# Swapping side chains in a nanobody against a Toprim domain-containing protein

The target is a Toprim domain-containing protein from Pseudomonadota.

Target sequence: MCHLLKNDKLVQANIGGRKRGCFHIIGDLSDKILICEGFATGASLHEDSGQRVVIAFDAGNLLPVAKNIRDLSPESEIIICGDNDLSGVGQTKAREAALSIGGKILIPPIPGQDWNDVLKGENHNA

Starting nanobody, numbered sequentially along its chain: QVQLQESGGGLVQAGGSLRLSCAASGSHDEGDQVGWYRQAPGKQREFVAISFFSGTLYAGSVKGRFTISRDNAKNTVYLQMNSLEPEDTAVYYCNVLTKDMFYWGQGTQVTVSA

Modelled complex:
């Protein structure tokens, strides 16, 4: 199940694929909202931080999702937890999203990692 | 340009404590993400703790034993390490994310003997 913001209203949708601006929410309302790409990364971030996490599904969707979340939560601190992929796209998209909404970024410092990798303490193929 | 210098490492017996320090010097805009990583011989550098804005994250293996903290007046971040185990033996590196750049220190050795 994912959420979309249509005409400034939150709607639930059970769509078979990822769509622009569609997101999934983990956790209850909190004073900080973390936005990340993948579900595994989001689950790890929520387990570790206790904060609400929003899944954008891919880097290109971070910006439209961040805008939707800012519309729903105008006063919240929003942190875009981006991947440090080798292409640099994850970092670039996370920074772009954060700047658009007055949010912050959180990026793994080791190239090739996402936050799930970081929090589990090893890379995929160690 | 930011330079980071770790200190506080050394040899300690299992069950002991150490406090690592990371002093930042040079100009930087924001240091909202600061953290500690470690690397044991023959292994990849792994996450220990990160302080970001008003939150913290810890590796599962150190949760409850290690505490990250900051002294912004001194541009210094600390890692308090309690109940040390031999598996904590590693070179510990601090890391800071400024706007678009990650900076790493040169590391400080922590050795925990049985």
């Amino acid at each position: 199940m994912c959420h979309l913001l249509k005409n400034d209203k939150l709607v639930q949708a059970n769509i078979g694929g990822r769509k622009r601006g569609c997101f999934h929410i983990i956790g209850d309302l909190s004073d900080k909202i973390l936005i990340c790409e993948g579900f595994a990364t989001g689950a790890s971030l929520h387990e570790d931080s206790g904060q609400r996490v929003v899944i954008a599904f891919d880097a290109g969707n971070l910006l439209p999702v961040a805008k939707n979340i800012r519309d729903l939560s105008p006063e919240s601190e929003i942190i875009i937890c981006g991947d440090n992929d080798l292409s640099g796209v994850g970092q670039t998209k996370a920074r772009e999203a954060a700047l658009s909404i007055g949010g912050k970024i959180l990026i793994p410092p080791i190239p090739g990692q996402d936050w799930n990798d970081v929090l589990k303490g090893e890379n995929h193929n160690a | 340009q930011v330079q980071l210098q770790e200190s506080g490492g050394g040899l300690v017996q299992a069950g002991g404590s150490l406090r690592l320090s990371c002093a930042a010097s040079g100009s930087h805009d924001e240091g909202d993400q600061v953290g500690w990583y470690r690397q044991a011989p023959g292994k990849q550098r792994e996450f220990v703790a990160i302080s970001f804005f008003s939150g913290t994250l810890y590796a599962g293996s150190v949760k409850g034993r290690f505490t990250i903290s900051r002294d912004n007046a001194k541009n210094t971040v600390y890692l308090q390490m309690n109940s040390l185990e031999p598996e904590d033996t590693a070179v510990y590196y601090c890391n800071v994310l400024t706007k678009d750049m990650f900076y790493w220190g040169q590391g400080t050795q922590v050795t925990v003997s049985a």

Every structure and outcome here comes from computation, not from an assay.

## Trial 1: Q33→T and F52→R

In the prediction, Q33→T with F52→R seems to diminish affinity sharply. The binder's Q33, in CDR1, rests against target L106 and hydrogen bonds to the backbone of target I107, while F52, in CDR2, covers target I79 and L106. The variant cannot be placed reliably on the target, so its contacts are unknown and neither swap can be blamed alone. The starting design remains the parent sequence.

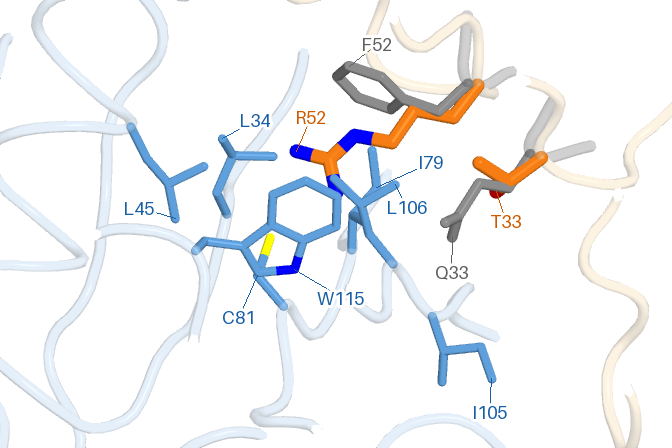
Q33→T and F52→R overlaid on the parent's pose near target I79 and L106, with old side chains gray, new ones orange and target residues blue. Dashes in these pictures mark polar contacts in a single prediction; a bond that most other predictions lack is treated as absent in the text.

## Trial 2: Q33→S

Relative to the parent sequence, Q33→S is likely detrimental to predicted binding. Serine only grazes target L106 and loses the hydrogen bond to the target's I107 backbone. Both side chains are polar, but glutamine probably has the length needed to reach that backbone while lying against the leucine. Q33 stays.

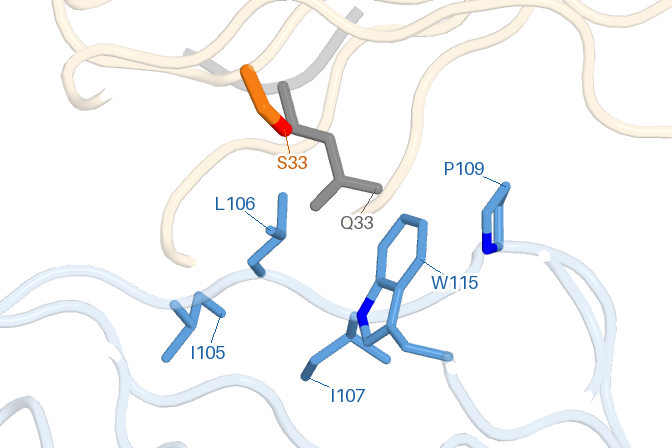
Q33→S beside target L106 and I107.

## Trial 3: F52→E and G55→L

In a word, the prediction for F52→E with G55→L is better. Glycine 55 in CDR2 has no stable contact, whereas leucine reaches K32, L34 and I79 on the target's strands. Glutamate 52 keeps contact with target L106 and trades I79 for K104, but sits near the like charge of target E77.

Burying leucine against nonpolar side chains plausibly outweighs that repulsion, though neither swap is tested alone. Both enter the parent sequence.

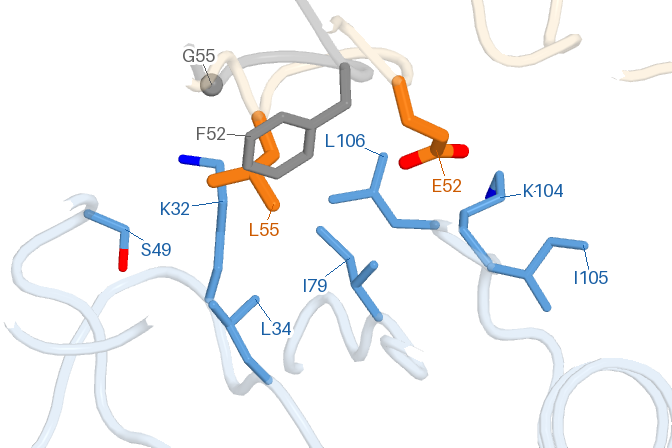
F52→E and G55→L among target K32, L34, I79, K104 and L106.

## Trial 4: F53→W, L57→S and F102→Y

With F53→W, L57→S and F102→Y, the modelled interaction is severely undermined. In the parent sequence, F53 touches target K104, L57 in CDR2 lies against target D48, S49, W115 and L119, and F102 in CDR3 covers target I107, P108 and P109. No dependable complex emerges for the variant. Serine may leave the leucine's site underfilled, but either enlarged ring could also interfere. None is kept.

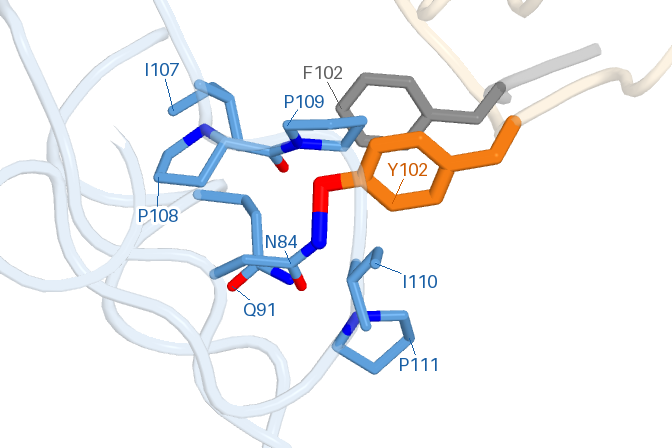
F102→Y beside target I107, P108 and P109.

## Trial 5: S54→N, L55→Y and L57→V

Together, S54→N, L55→Y and L57→V greatly weaken predicted binding. They alter a serine that hydrogen bonds to target E77 and both leucines of CDR2, and the variant's position is too uncertain to show new contacts. Tyrosine may be too bulky beside target L34 and I79, or valine too short to reach target W115 and L119. The parent sequence stands.

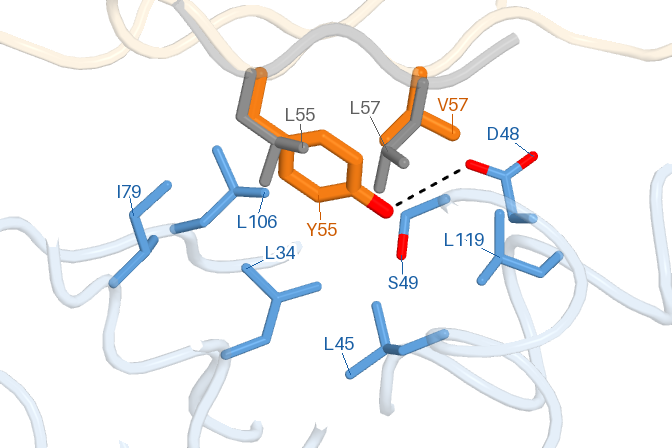
L55→Y and L57→V near target L34, D48, I79 and L119.

## Trial 6: L55→E and L57→V

For the variant with L55→E and L57→V, the computed verdict is a badly impaired binder. Again there is no trustworthy arrangement to inspect. Glutamate could in principle pair with target K32, but it would also bring charge to the greasy target L34 and I79. Since valine 57 is shared with the previous trial, the cause remains open, and both leucines stay.

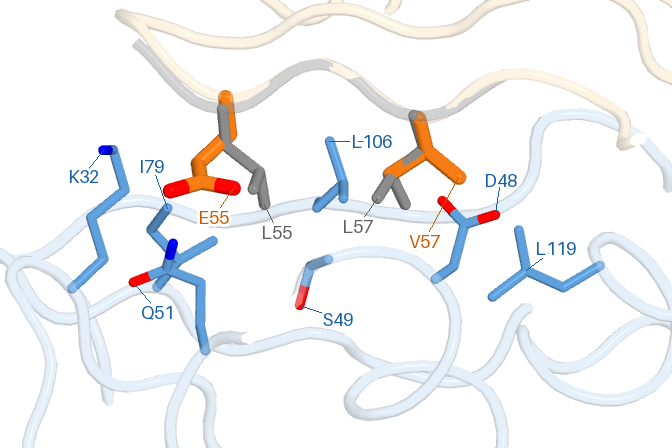
L55→E and L57→V overlaid on the parent's pose near target K32, D48, I79 and L119.

## Trial 7: L57→N and F102→L

L57→N with F102→L seems to diminish predicted affinity greatly. Asparagine puts a polar amide where leucine meets target W115 and L119, and leucine 102 removes the ring lying on target P108 and P109. Aromatic faces often stack well on prolines, so both swaps could cost packing, although no reliable complex is available to confirm it. Both are dropped.

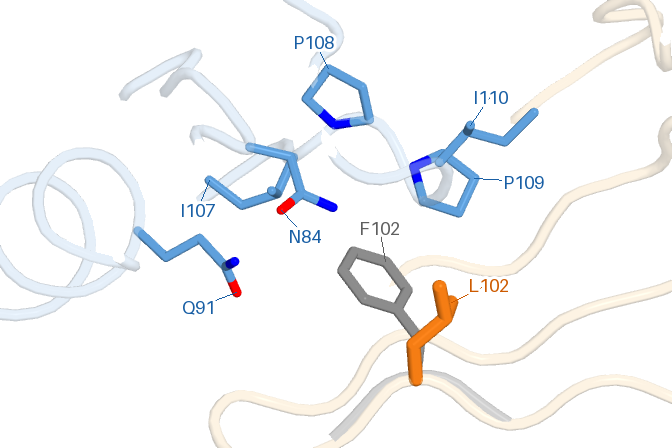
F102→L overlaid on the parent's pose beside target I107, P108 and P109.

## Trial 8: D32→E

Compared with the parent sequence, D32→E is expected to be highly beneficial for binding. Aspartate 32 in CDR1 pairs with target K104 in the starting design but has no steady partner in the current parent. Glutamate forms a salt bridge with R95 on a target helix.

The charge is unchanged, so the extra methylene probably supplies useful reach. The gain comes despite a few lost contacts, including a backbone hydrogen bond from binder T98 to the same arginine. E32 is carried forward.

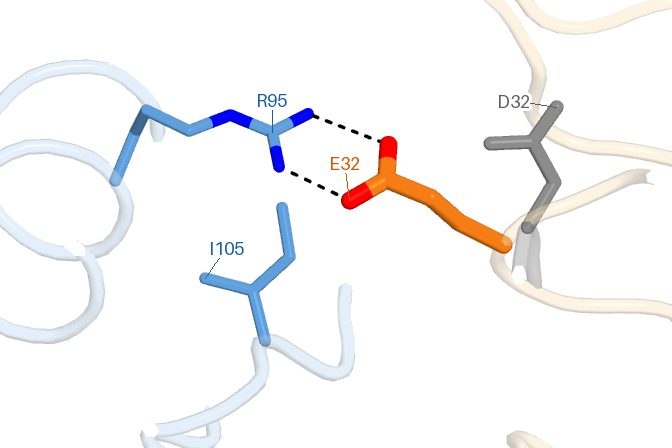
D32→E with target R95 and I105.

## Trial 9: Q33→S and S54→G

Summed up briefly, the prediction for Q33→S with S54→G is much worse. Serine 33 again gives up the hydrogen bond to target I107 and most contact with target L106. Glycine 54 loses a backbone hydrogen bond to target K32, along with most of its packing there. New contacts from binder R45, F47 and I50 evidently do not compensate, and neither swap is kept.

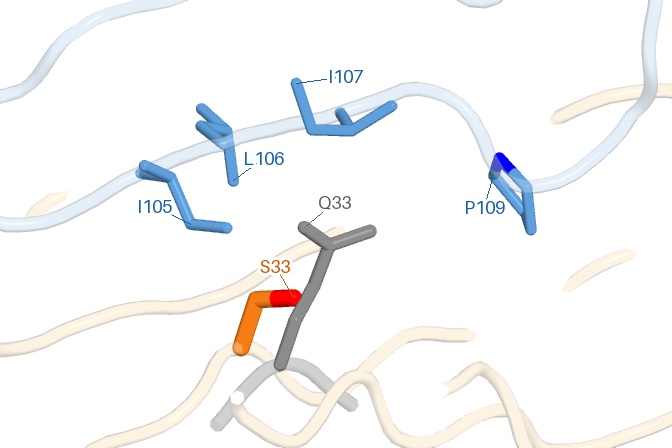
Q33→S near target I105, L106 and I107.

## Trial 10: S54→G

Due to S54→G alone, the modelled interaction is undermined. The hydrogen bond to target K32 disappears and only a glancing contact remains. Glycine still has the backbone atoms for that bond, so its flexibility may let the loop shift. The loss is smaller than in trial 9, which suggests that Q33→S adds its own cost there. The parent sequence keeps S54.

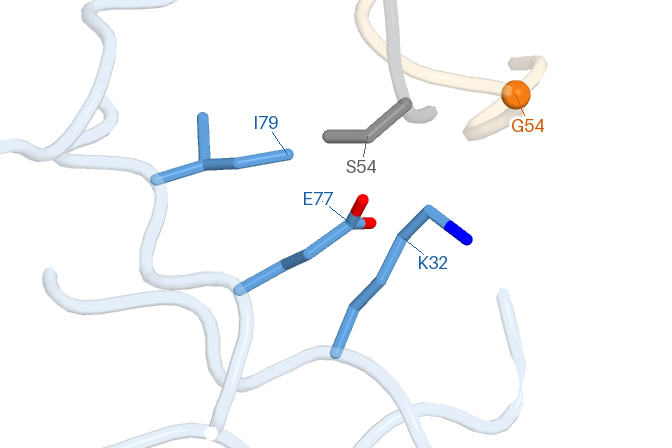
S54→G near target K32, E77 and I79.

## Trial 11: Q33→E, L55→N and L57→F

Combining Q33→E, L55→N and L57→F is predicted to weaken binding drastically. The variant finds no convincing placement, so only general chemistry offers clues. Glutamate lacks the amide donor that glutamine can offer the target backbone, asparagine is a polar substitute against target L34 and I79, and phenylalanine may crowd the space by target L106 and W115. All three are discarded.

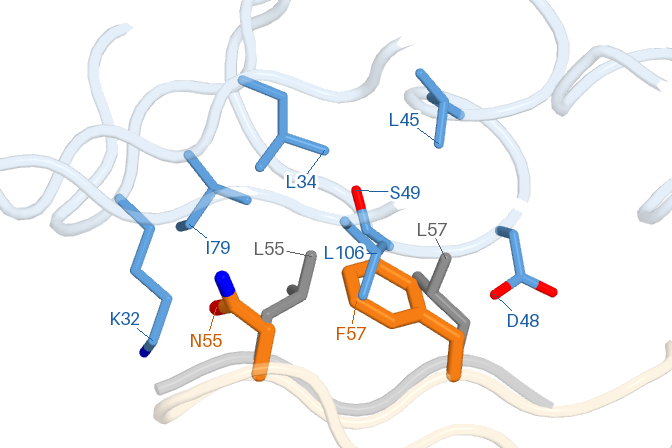
L55→N and L57→F overlaid on the parent's pose among target L34, D48, I79 and L106.

## Trial 12: E32→Y, I50→F and L57→N

The computed verdict on E32→Y, I50→F and L57→N is a severely impaired binder. Tyrosine cannot form the salt bridge with target R95, phenylalanine enlarges a CDR2 residue already touching target W115, and asparagine makes position 57 polar. Without a credible model of the complex, these possible costs cannot be told apart. The parent sequence is unchanged.

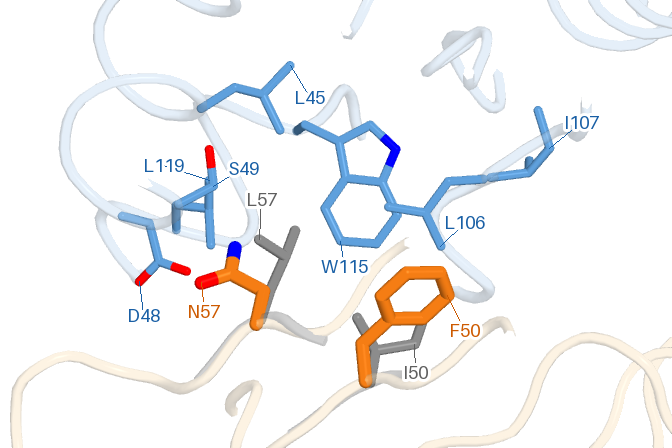
I50→F and L57→N overlaid on the parent's pose near target D48, L106, W115 and L119.

## Trial 13: E52→R and S54→G

E52→R with S54→G appears to diminish computed affinity. Glutamate 52 lies against target I79 and L106, while arginine lies along target K104 and L106 and hydrogen bonds to the I105 backbone. Glycine again hardly reaches target K32, and binder E32 loses its salt bridge. Because S54→G is unfavorable by itself, the result does not show that arginine is harmful. Neither is retained.

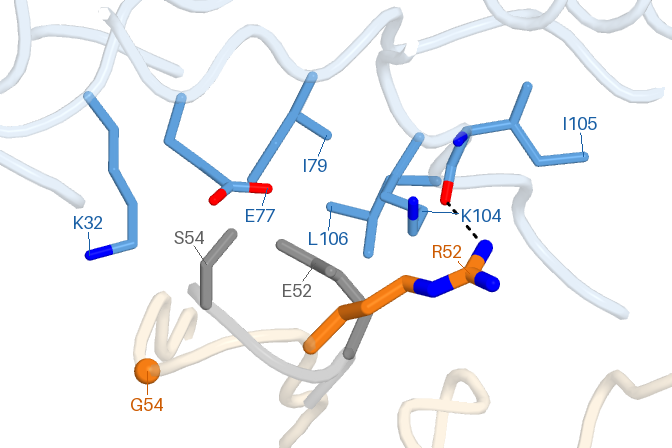
E52→R and S54→G among target K32, I79, K104, I105 and L106.

## Trial 14: F53→G

Relative to the parent sequence, F53→G is likely neutral for predicted binding. This CDR2 ring only brushes target K104, and glycine brushes target E77 and K104, so there seems to be little packing to lose. The salt bridge from binder E32 to target R95 also disappears without an evident penalty, a caution against crediting all of trial 8 to that one contact. F53 stays.

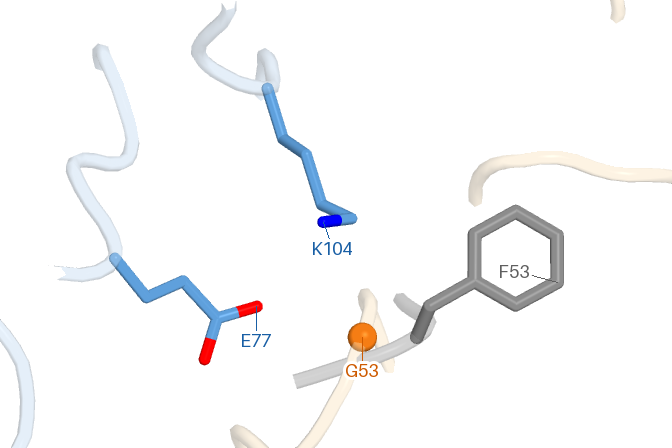
F53→G beside target E77 and K104.

## Trial 15: S54→T and L55→T

Put shortly, S54→T with L55→T is predicted to be far worse. Threonine 54 preserves the backbone hydrogen bond to target K32 but not the packing against it. Threonine 55 still meets target K32 and I79 but misses L34. A short, polar side chain probably covers this patch less well than leucine, though the two swaps are not separated. Both are set aside.

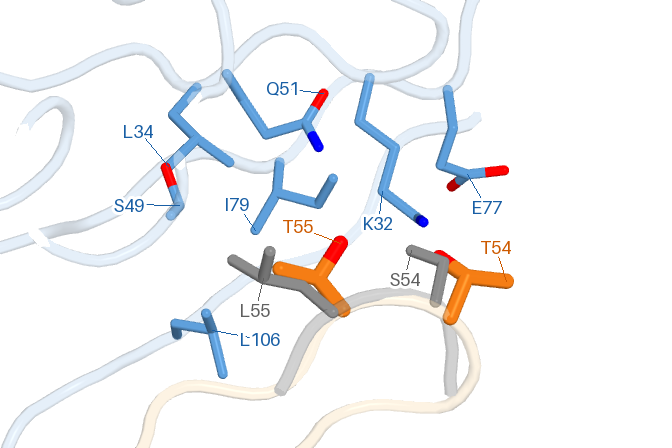
S54→T and L55→T near target K32, L34 and I79.

## Trial 16: S54→I, Y58→K and T98→Y

With S54→I, Y58→K and T98→Y, the modelled interaction is reinforced. Isoleucine 54 gives up the hydrogen bond to target K32 but lies against target K32, E77 and K104, whose carbon stems can support nonpolar packing despite their charged tips.

Lysine 58 in CDR2 keeps the backbone hydrogen bond that tyrosine makes to target D48, and position 98 in CDR3 has no lasting contact before or after. Isoleucine is therefore a plausible contributor, but an unproven one. All three join the parent sequence.

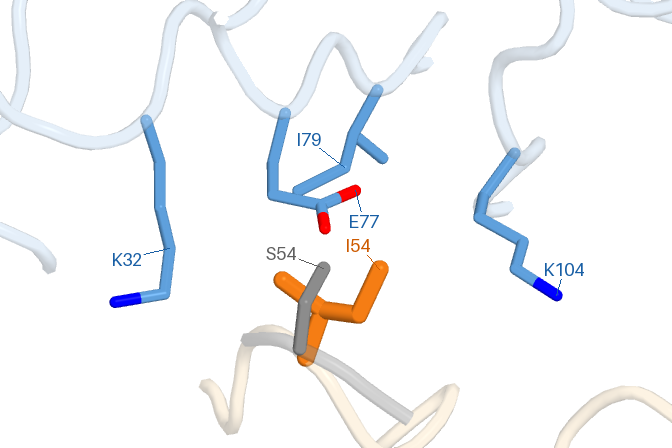
S54→I among target K32, E77, I79 and K104.

## Trial 17: I54→G

I54→G weakens predicted binding. Contact with target K32, E77 and K104 shrinks to a light touch on K32, and binder E32 loses its hold on target R95 and I105. This single swap supports the inference that a side chain at position 54 helps seat the loop. I54 stays.

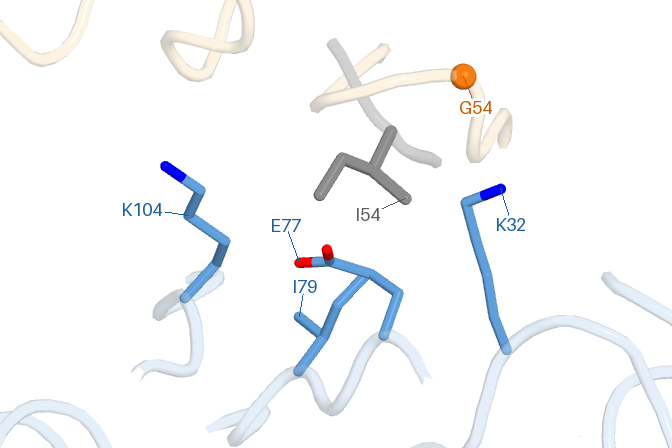
I54→G near target K32, E77 and K104.

## What this target wants from a binder

The best design carries D32→E, F52→E, S54→I, G55→L, Y58→K and T98→Y. It is predicted to bind far better than the start, with a confidently modelled interface.

Final sequence: QVQLQESGGGLVQAGGSLRLSCAASGSHDEGEQVGWYRQAPGKQREFVAISEFILTLKAGSVKGRFTISRDNAKNTVYLQMNSLEPEDTAVYYCNVLYKDMFYWGQGTQVTVSA

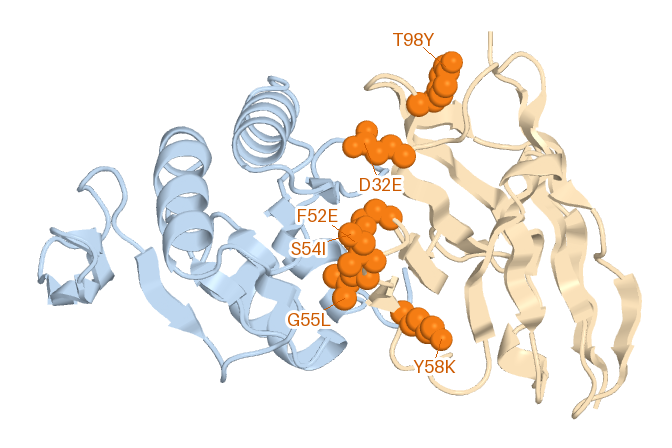
The whole final complex, with the target pale blue, the binder pale orange and side chains that differ from the start as orange spheres.

In CDR1, the predictions favor polar side chains with reach: glutamate at 32, near target R95, and glutamine at 33, against target L106 and the I107 backbone. In CDR2, they favor aliphatic packing, with I54 along target K32, E77 and K104, L55 on target L34 and I79, and L57 by target D48, L106 and W115. Binder Y37, F102 and W104 supply aromatic cover for the target loop around P109, while binder K63 and D100 pair with target D48 and R95. The ring at binder position 53 appears dispensable.

The predictions argue against serine at 33 and glycine at 54, each tested alone. Every variant that replaces L55, L57 or F102 also fares much worse, though always alongside other swaps, so keeping those three is the cautious choice.